User: The target is an ABM domain-containing protein: MYARITHVKMTDVKAAVERINENKHLMTEMTGWISSRIVQVSDDEAMGIGFFQTKEDYEASEEQFGKIMGVMKDFMAGPPDVKSGNVLFHHEA
The starting antibody Fv, numbered sequentially along each chain, is: VH: EVQLVQSGAEVKKPGESLRISCKGSGYTFTSYSITWVRQMPGKGLEWMGRINPGNSITNYSPSFQGHVTISADKSISTAYLQWSSLKASDTAMYYCARPLNTLYDALAYWGQGTLVTVSS VL: DIQMTQSPSSLSASVGDRVTITCRASQSDFSFFNWYQQKPGKAPKLLIYADKKLQSGVPSRFSGSGSGTDFTLTISSLQPEDFATYYCQQLASPSLRTFGQGTKVEIK

The two are predicted to dock like this:
């Protein structure tokens, strides 16, 4: 399991999330995509975490990720800070 | 009033070390990054890197990584640009700049520039 | 290493002319672009940020537009004080904040 972690400064976090909700199909089009969460960490900041079956699936998702960012660009104050890595611990209820 | 005041012009020889400074005033120094920009004589602007003085995190352009050191002393609201061994190709005007606000990283406030001349 | 292509490198224009300057980035659908003006012997001045937002105190004859990798600065009616060099800046990541090569706008 592999993850993308995205930190973005936003002008309107709630409006950006509404835009994503209207465009959820962009995520389901990524092969090997498992789930995503978007967390508001301050009034002007969001952190997204997307999970993929494999590192290869994550790498193949980069073009579609650009389209997803493009959908939200009107609500962003700057480019995303993107990190990625292996998921070392996973435990569900 | 936001102001960035840089140290004075420098005349140096190749191989010498140098540290130039940028003192910020009229705002909370630790809340905003300081960016360094190079302009060689007759040439365009080059983004060198930046520092967040609040946590000392730096970002360098790949072109300048390992060639200069960016630092800050938040107790005196001052950022620094430093070379351990100057080259003649380091001859340039050096600006420090601060973003417009905490949200947009657009360089709205600029120092007056520091001219560095490196010659035999 | 990603290069910003700014065009033209220079132009001659008369007062009252409409002037357009274009900046093309090599990559990124989510880059942001700033525009700066610089006069000889002076520090750069921010004109436009986040593609199209006008900086406080900048005349409304300046505008920014574009999408994807192509961005344009427009001066709708050139004034005598607008003869300067103009730079775009692409913000693509924390470490990729590249300036274009500049466009010198001269009196015709």
């Amino acid at each position: 399991m592999y993850a993308r972690i995205t930190h973005v400064k936003m002008t309107d976090v709630k409006a950006a999330v509404e835009r994503i909700n209207e465009n959820k199909h962009l995520m389901t089009e990524m092969t090997g995509w498992i789930s995503s969460r978007i967390v508001q960490v301050s009034d002007d900041e969001a952190m997204g975490i997307g999970f993929f079956q494999t590192k290869e699936d994550y790498e193949a998702s980069e073009e579609q990720f650009g389209k997803i960012m493009g959908v939200m660009k009107d609500f962003m104050a700057g480019p995303p800070d993107v990190k990625s890595g292996n998921v070392l611990f996973h435990h569900e209820a | 009033e936001v102001q960035l005041v840089q140290s004075g012009a420098e005349v140096k020889k190749p191989g010498e070390s140098l540290r130039i400074s940028c003192k910020g005033s009229g705002y909370t120094f630790t809340s905003y990054s300081i960016t360094w920009v190079r302009q060689m004589p007759g040439k365009g602007l080059e983004w060198m890197g930046r520092i967040n003085p609040g946590n000392s995190i730096t970002n360098y352009s790949p072109s300048f990584q390992g060639h200069v050191t960016i630092s800050a002393d938040k107790s005196i609201s001052t950022a620094y640009l430093q070379w351990s061994s100057l080259k003649a190709s380091d001859t340039a005007m050096y600006y420090c700049a601060r973003p417009l606000n905490t949200l947009y990283d657009a360089l709205a406030y600029w120092g007056q520039g520091t001219l560095v001349t490196v010659s035999s | 290493d990603i290069q910003m292509t700014q065009s033209p490198s220079s132009l001659s224009a008369s007062v009252g002319d409409r002037v357009t300057i274009t900046c093309r980035a090599s990559q990124s659908d989510f880059s942001f672009f700033n525009w700066y003006q610089q006069k000889p012997g002076k520090a750069p001045k921010l004109l436009i940020y986040a593609d199209k937002k006008l900086q406080s105190g900048v005349p409304s004859r300046f505008s920014g537009s574009g999408s994807g990798t192509d961005f344009t600065l427009t001066i709708s009616s050139l004034q005598p004080e607008d003869f300067a060099t103009y730079y775009c800046q692409q913000l693509a990541s924390p470490s990729l904040r590249t300036f274009g090569q500049g466009t010198k706008v001269e009196i015709k």

Advisor: All structures and binding effects here are model predictions, so experiments might show something different.

User: Would the heavy-chain Y104S + light-chain F30H design bind more weakly or more strongly than the starting sequence?

Advisor: Much more weakly, by prediction. Heavy-chain Tyr104 rests against target Ala77, which serine hardly reaches. Light-chain His30 keeps phenylalanine's contacts with target Met69 and Pro80 but loses Gly66. Both mutations remove nonpolar surface, a plausible cost.

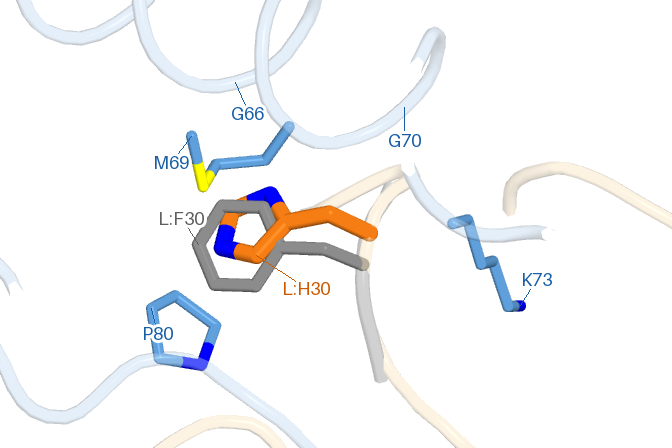
Light-chain F30H near target Gly66, Met69 and Pro80, with the old side chain gray, the new one orange and target residues blue. In every panel, a dashed line is a polar contact in that particular model; the description keeps to bonds found in a majority of the models.

User: Describe how heavy-chain L103T + light-chain D29S + A92S + S93G binds compared with the parent sequence.

Advisor: It is predicted to bind far more weakly. In the parent, heavy-chain Leu103 lies against target Lys9, Asp44 and Ala77, while the three light-chain residues only graze the target. The design has no reliable pose, so its contacts are unknown.

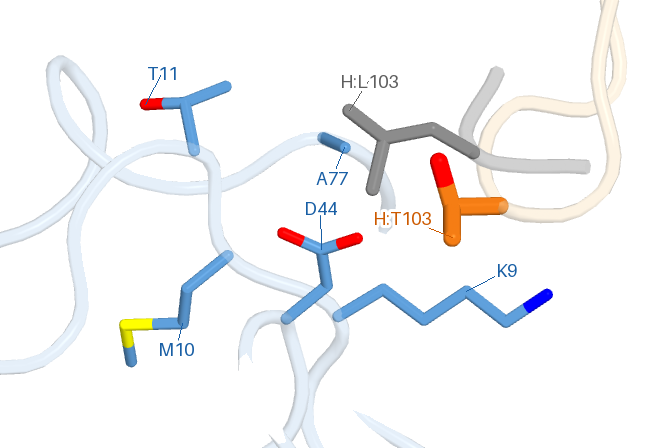
Heavy-chain L103T overlaid on the parent's pose, near target Lys9, Asp44 and Ala77.

User: Following heavy-chain I57V + light-chain L91E, how does binding compare?

Advisor: Predicted binding is better, and this becomes the parent sequence. Heavy-chain position 57 has no lasting target contact either way, and light-chain Glu91 sits against target Pro79 as leucine does. The contacts don't explain the gain.

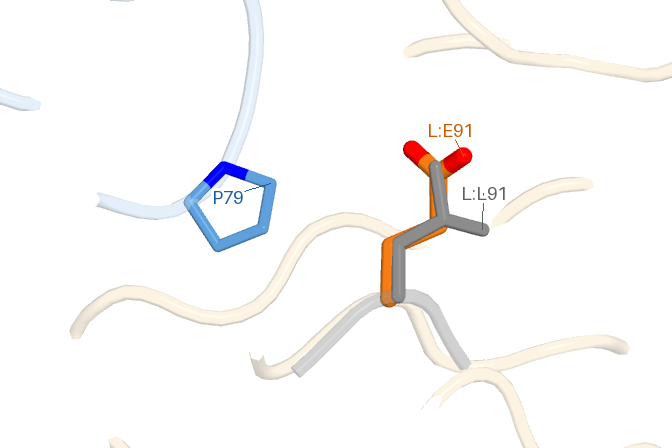
Light-chain L91E beside target Pro79.

User: Does light-chain D29T + S31E weaken or strengthen binding?

Advisor: It sharply weakens predicted binding, leaving no dependable pose. The parent's light-chain Ser31 makes a backbone hydrogen bond with target Lys73, and its Asp29 skims the same helix. Glutamate might be too bulky there despite its complementary charge, but neither mutation is isolated.

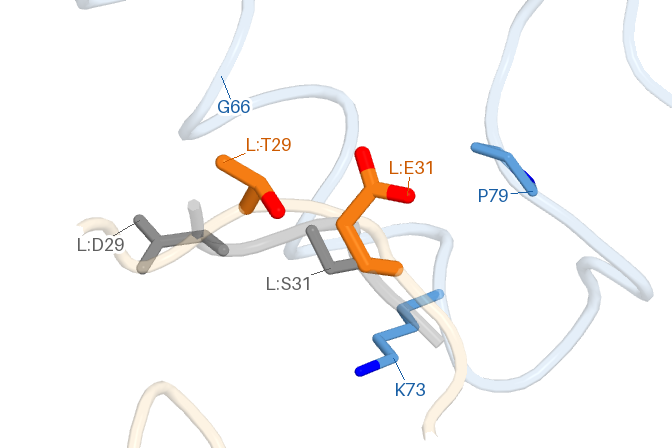
Light-chain D29T + S31E overlaid on the parent's pose, near target Gly66, Lys73 and Pro79.

User: Can I order heavy-chain S33Y + T102K without worrying about losing binding?

Advisor: Going by the predictions, yes: binding should improve, and both mutations carry forward. Heavy-chain position 33 forms no steady contact before or after, and Lys102 keeps threonine's backbone hydrogen bond with target Lys9. These contacts leave the improvement unexplained.

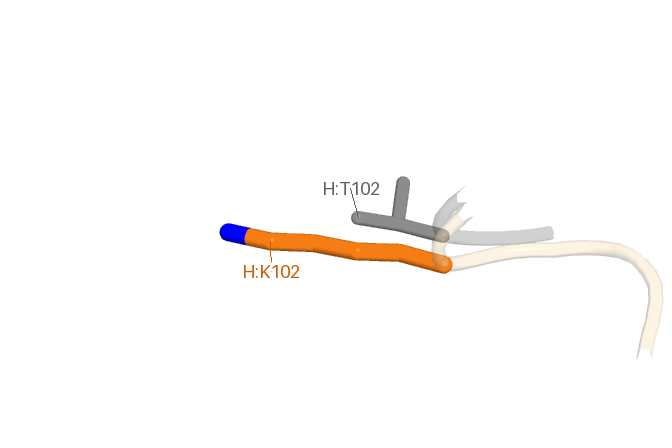
Heavy-chain T102K, with no target residue close enough to draw.

User: Would heavy-chain L103V + light-chain R97G help or hurt the interaction?

Advisor: It is predicted to hurt badly. Heavy-chain Val103 still meets target Asp44 and Ala77. Light-chain Gly97 loses arginine's faint contact with target Pro79, while light-chain Pro94 gains target Pro80. Such small changes hardly explain the drop; glycine may loosen its loop.

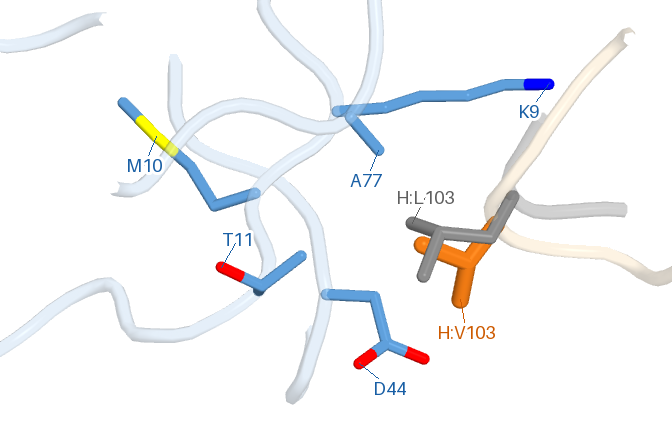
Heavy-chain L103V near target Lys9, Asp44 and Ala77.

User: Would heavy-chain L103R + light-chain F30I bind more weakly or more strongly than the parent sequence?

Advisor: More weakly, the predictions suggest, despite added contacts. Heavy-chain Arg103 keeps target Ala77, reaches Thr11 and forms a salt bridge with Asp44. Light-chain Ile30 adds target Lys73 to Met69 and Pro80. Burying a charge or losing the aromatic ring may outweigh these additions.

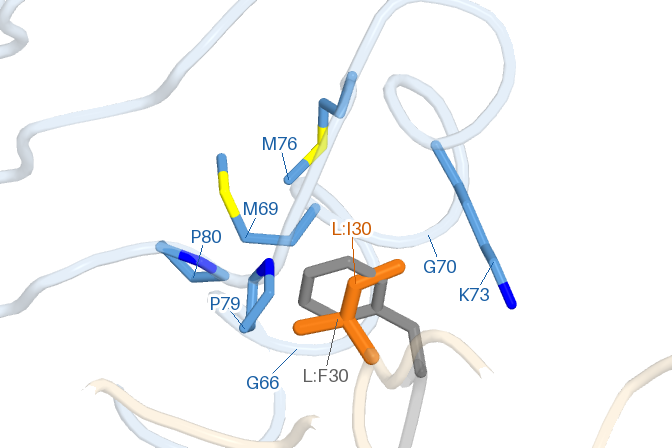
Light-chain F30I near target Met69, Lys73 and Pro80.

User: Describe how heavy-chain L103F + light-chain F32D binds relative to the parent.

Advisor: Its computed binding is far weaker, with no trustworthy pose. The parent's light-chain Phe32 covers target Lys73 and Met76 through Pro79, a largely nonpolar patch that probably suits aspartate poorly. Heavy-chain Phe103 may also crowd leucine's place by target Asp44 and Ala77.

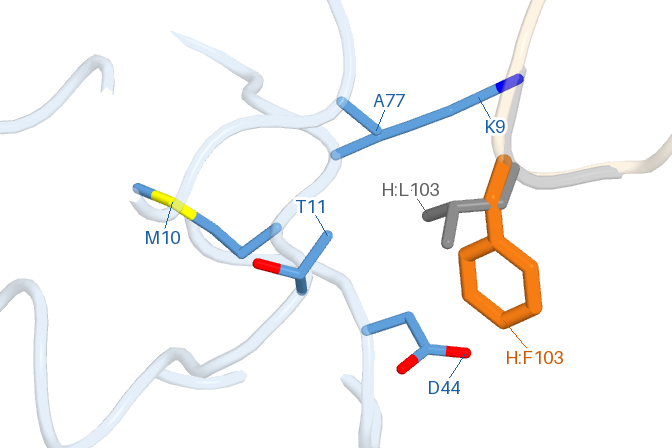
Heavy-chain L103F overlaid on the parent's pose, near target Asp44 and Ala77.

User: After heavy-chain K102L + light-chain S31A, how does the binder compare?

Advisor: It is expected to bind much worse. Backbone hydrogen bonds vanish between heavy-chain position 102 and target Lys9, and between light-chain position 31 and target Lys73. The binder shifts, also losing the parent's salt bridge from heavy-chain Asp105 to target Lys9. Side chains may thus matter even where the backbone bonds.

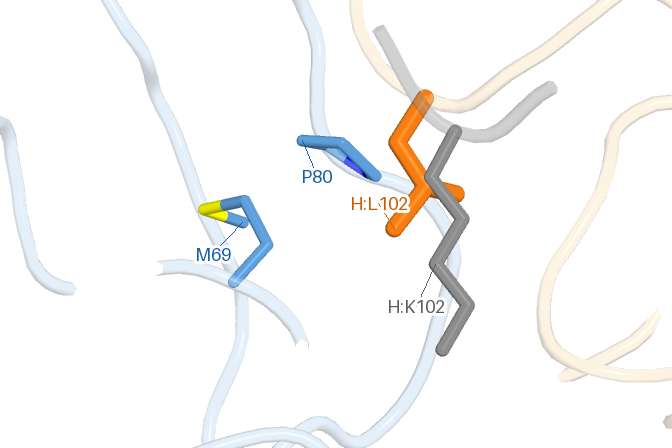
Heavy-chain K102L with target Met69 and Pro80, the parent overlaid on the new pose.

User: Does heavy-chain Y32F + Y104F + L107P + light-chain F30Y weaken or strengthen binding?

Advisor: It strengthens predicted binding and becomes the parent sequence. Heavy-chain Phe104 keeps target Ala77 and adds Thr11. Light-chain Tyr30 keeps target Met69 and Pro80 and adds Gly66, whose lack of a side chain may leave room for the ring. Heavy-chain positions 32 and 107 make no steady contact. Broader aromatic packing could explain the gain, though no single mutation can be credited.

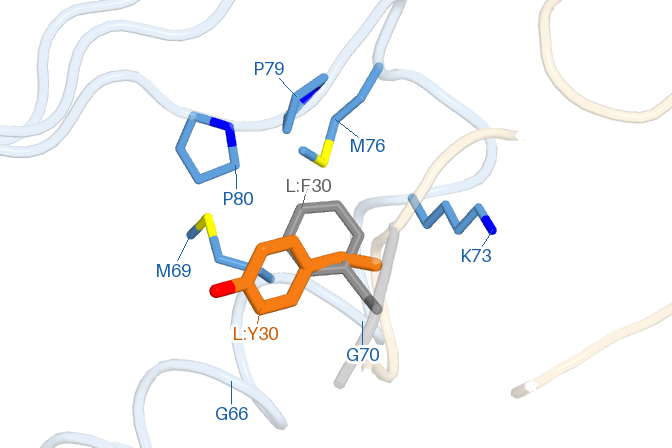
Light-chain F30Y near target Gly66, Met69 and Pro80.

User: Can I order heavy-chain L103K + F104R without risking binding?

Advisor: No, predicted binding drops steeply. Heavy-chain Lys103 trades target Asp44 and Ala77 for Thr11, and heavy-chain Arg104 swaps ring packing for a hydrogen bond to target Met76's backbone. The salt bridge to target Lys9 also breaks, perhaps disturbed by the added positive charges.

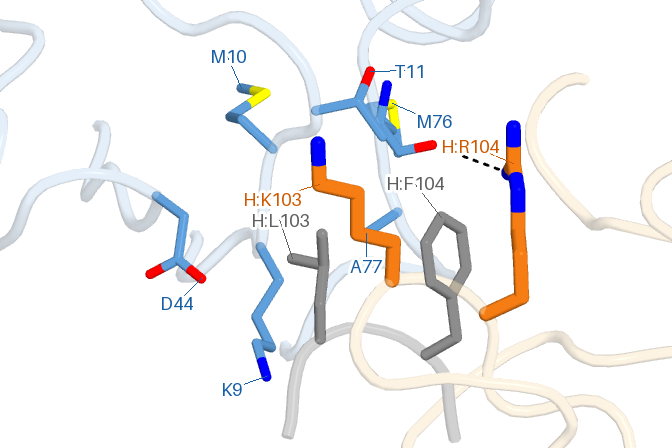
Heavy-chain L103K + F104R near target Thr11, Asp44, Met76 and Ala77.

User: Would heavy-chain K102A + light-chain Y30R + D51A + S93G help or hurt?

Advisor: It hurts modelled binding greatly, and no clear pose emerges. The mutations remove light-chain Tyr30's ring and light-chain Asp51's salt bridge with target Lys73, and alter the heavy-chain residue bonded to target Lys9. Their effects can't be separated.

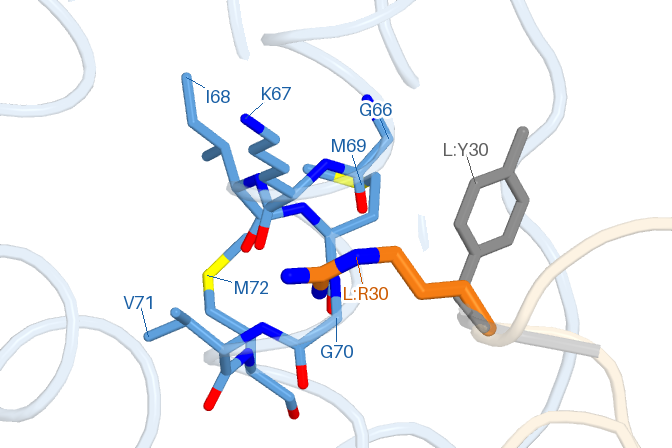
Light-chain Y30R overlaid on the parent's pose, beside target Gly66 through Met72.

User: Would heavy-chain N101S + D105S + P107L + light-chain D29I be a weaker or stronger binder?

Advisor: Weaker, by prediction. Heavy-chain Ser105 loses the salt bridge with target Lys9, while heavy-chain positions 101 and 107 still lack steady contacts. Light-chain Ile29 settles against target Gly66, which aspartate only brushes. Packing grows elsewhere too, but apparently doesn't compensate.

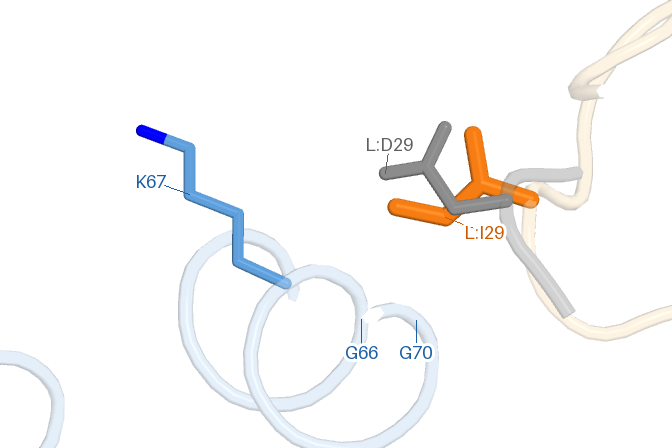
Light-chain D29I near target Gly66, Lys67 and Gly70.

User: Describe how heavy-chain F104D + light-chain Y30F binds compared with the parent sequence.

Advisor: It is modelled as binding far more weakly. Heavy-chain Asp104 loses target Thr11 and Ala77, and the binder moves, dropping the contacts of heavy-chain Lys102 and Leu103. Light-chain Phe30 touches more of the target, and hydrogen bonds appear elsewhere. Since earlier parents carry that phenylalanine, the charged aspartate is the likelier cause.

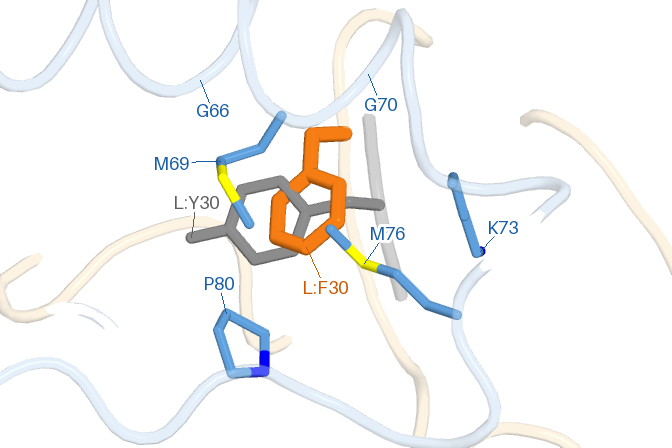
Light-chain Y30F near target Gly66, Met69, Lys73 and Pro80.

User: Following heavy-chain L103V + light-chain Y30G, how does binding compare?

Advisor: Predicted binding is much worse. Heavy-chain Val103 loses target Asp44, light-chain Gly30 loses target Pro80, and both merely skim the surface. The pose changes and both links to target Lys9 disappear, suggesting that the larger side chains help seat the binder.

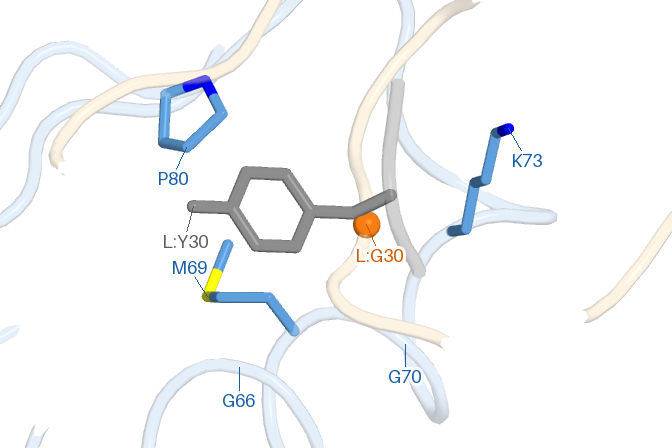
Light-chain Y30G near target Gly66, Met69 and Pro80.

User: Does light-chain F32V + R97G weaken or strengthen binding?

Advisor: It greatly weakens computed binding, despite new contacts elsewhere. Light-chain Val32 keeps target Gly78 and Pro79 but lacks the ring's reach to Lys73 and Met76. Light-chain R97G again removes a glancing contact with target Pro79 and may share the blame.

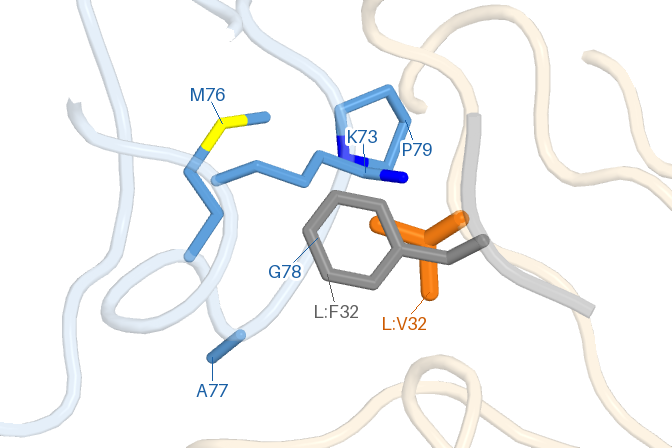
Light-chain F32V near target Lys73, Met76 and Pro79.

User: Can I order heavy-chain L103I + light-chain D29S and expect to keep binding?

Advisor: No, binding is predicted to fall. Heavy-chain Ile103 holds target Asp44 but loses Ala77, while light-chain position 29 remains marginal. Isoleucine branches closer to the backbone than leucine, so shape may matter as well as hydrophobicity.

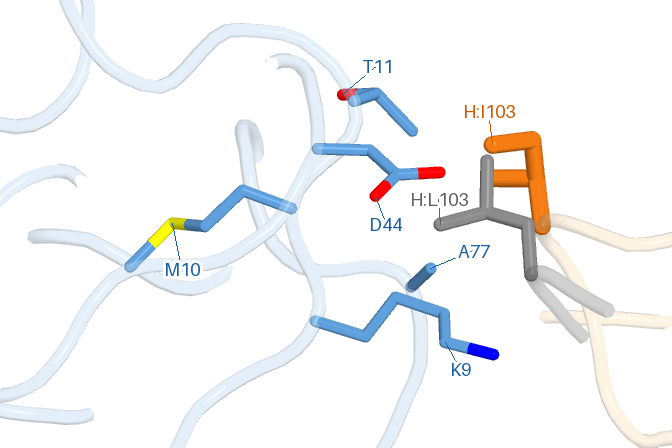
Heavy-chain L103I near target Asp44 and Ala77.

User: Would heavy-chain D105G + light-chain A92L help or hurt the interaction?

Advisor: It is expected to hurt severely, and the pose is uncertain. Heavy-chain Gly105 cannot form aspartate's salt bridge with target Lys9. Light-chain Leu92 adds bulk where alanine just brushes target Pro79. Either could contribute.

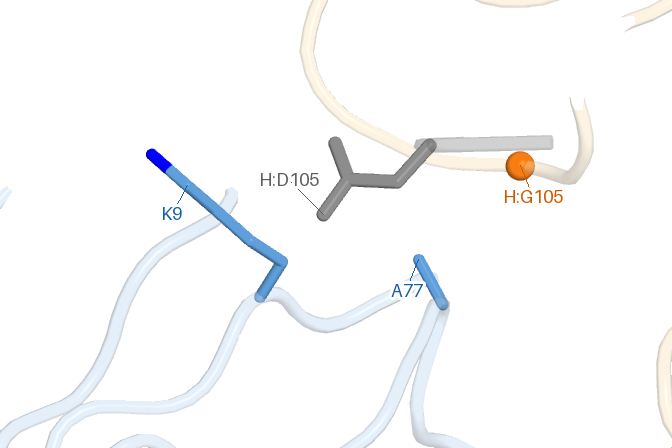
Heavy-chain D105G near target Lys9 and Ala77.

User: Which design is best overall?

Advisor: The design with heavy-chain Y32F + S33Y + I57V + T102K + Y104F + L107P + light-chain F30Y + L91E is predicted to bind far better than the start, with a confidently modelled interface.

Its sequence is: VH: EVQLVQSGAEVKKPGESLRISCKGSGYTFTSFYITWVRQMPGKGLEWMGRINPGNSVTNYSPSFQGHVTISADKSISTAYLQWSSLKASDTAMYYCARPLNKLFDAPAYWGQGTLVTVSS VL: DIQMTQSPSSLSASVGDRVTITCRASQSDYSFFNWYQQKPGKAPKLLIYADKKLQSGVPSRFSGSGSGTDFTLTISSLQPEDFATYYCQQEASPSLRTFGQGTKVEIK

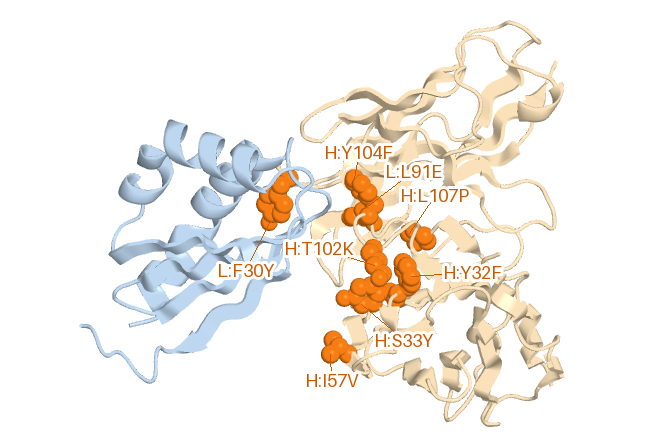
The whole final complex, with the target pale blue, the binder pale orange and side chains that differ from the start as orange spheres.

User: What does this target want from a binder?

Advisor: The predictions favor nonpolar packing around target Met69 and Met76 through Pro80. On the light chain, that means aromatic rings: Tyr30 against target Gly66, Met69 and Pro80, and Phe32 across target Lys73, Met76, Gly78 and Pro79. Light-chain Glu91 and Pro94 add contacts with target Pro79 and Asp81. On the heavy chain, they favor Leu103 against target Asp44 and Ala77, and Phe104 against target Thr11 and Ala77.

They also favor giving two target lysines an acidic partner and a backbone hydrogen bond each: heavy-chain Asp105 and Lys102 for Lys9, and light-chain Asp51 and Ser31 for Lys73.

They disfavor swapping the rings for small or charged residues, removing those acids, or replacing heavy-chain Leu103, light-chain Ser31 or light-chain Arg97, even when new contacts appear. Because every design combines mutations, each positional preference remains an inference.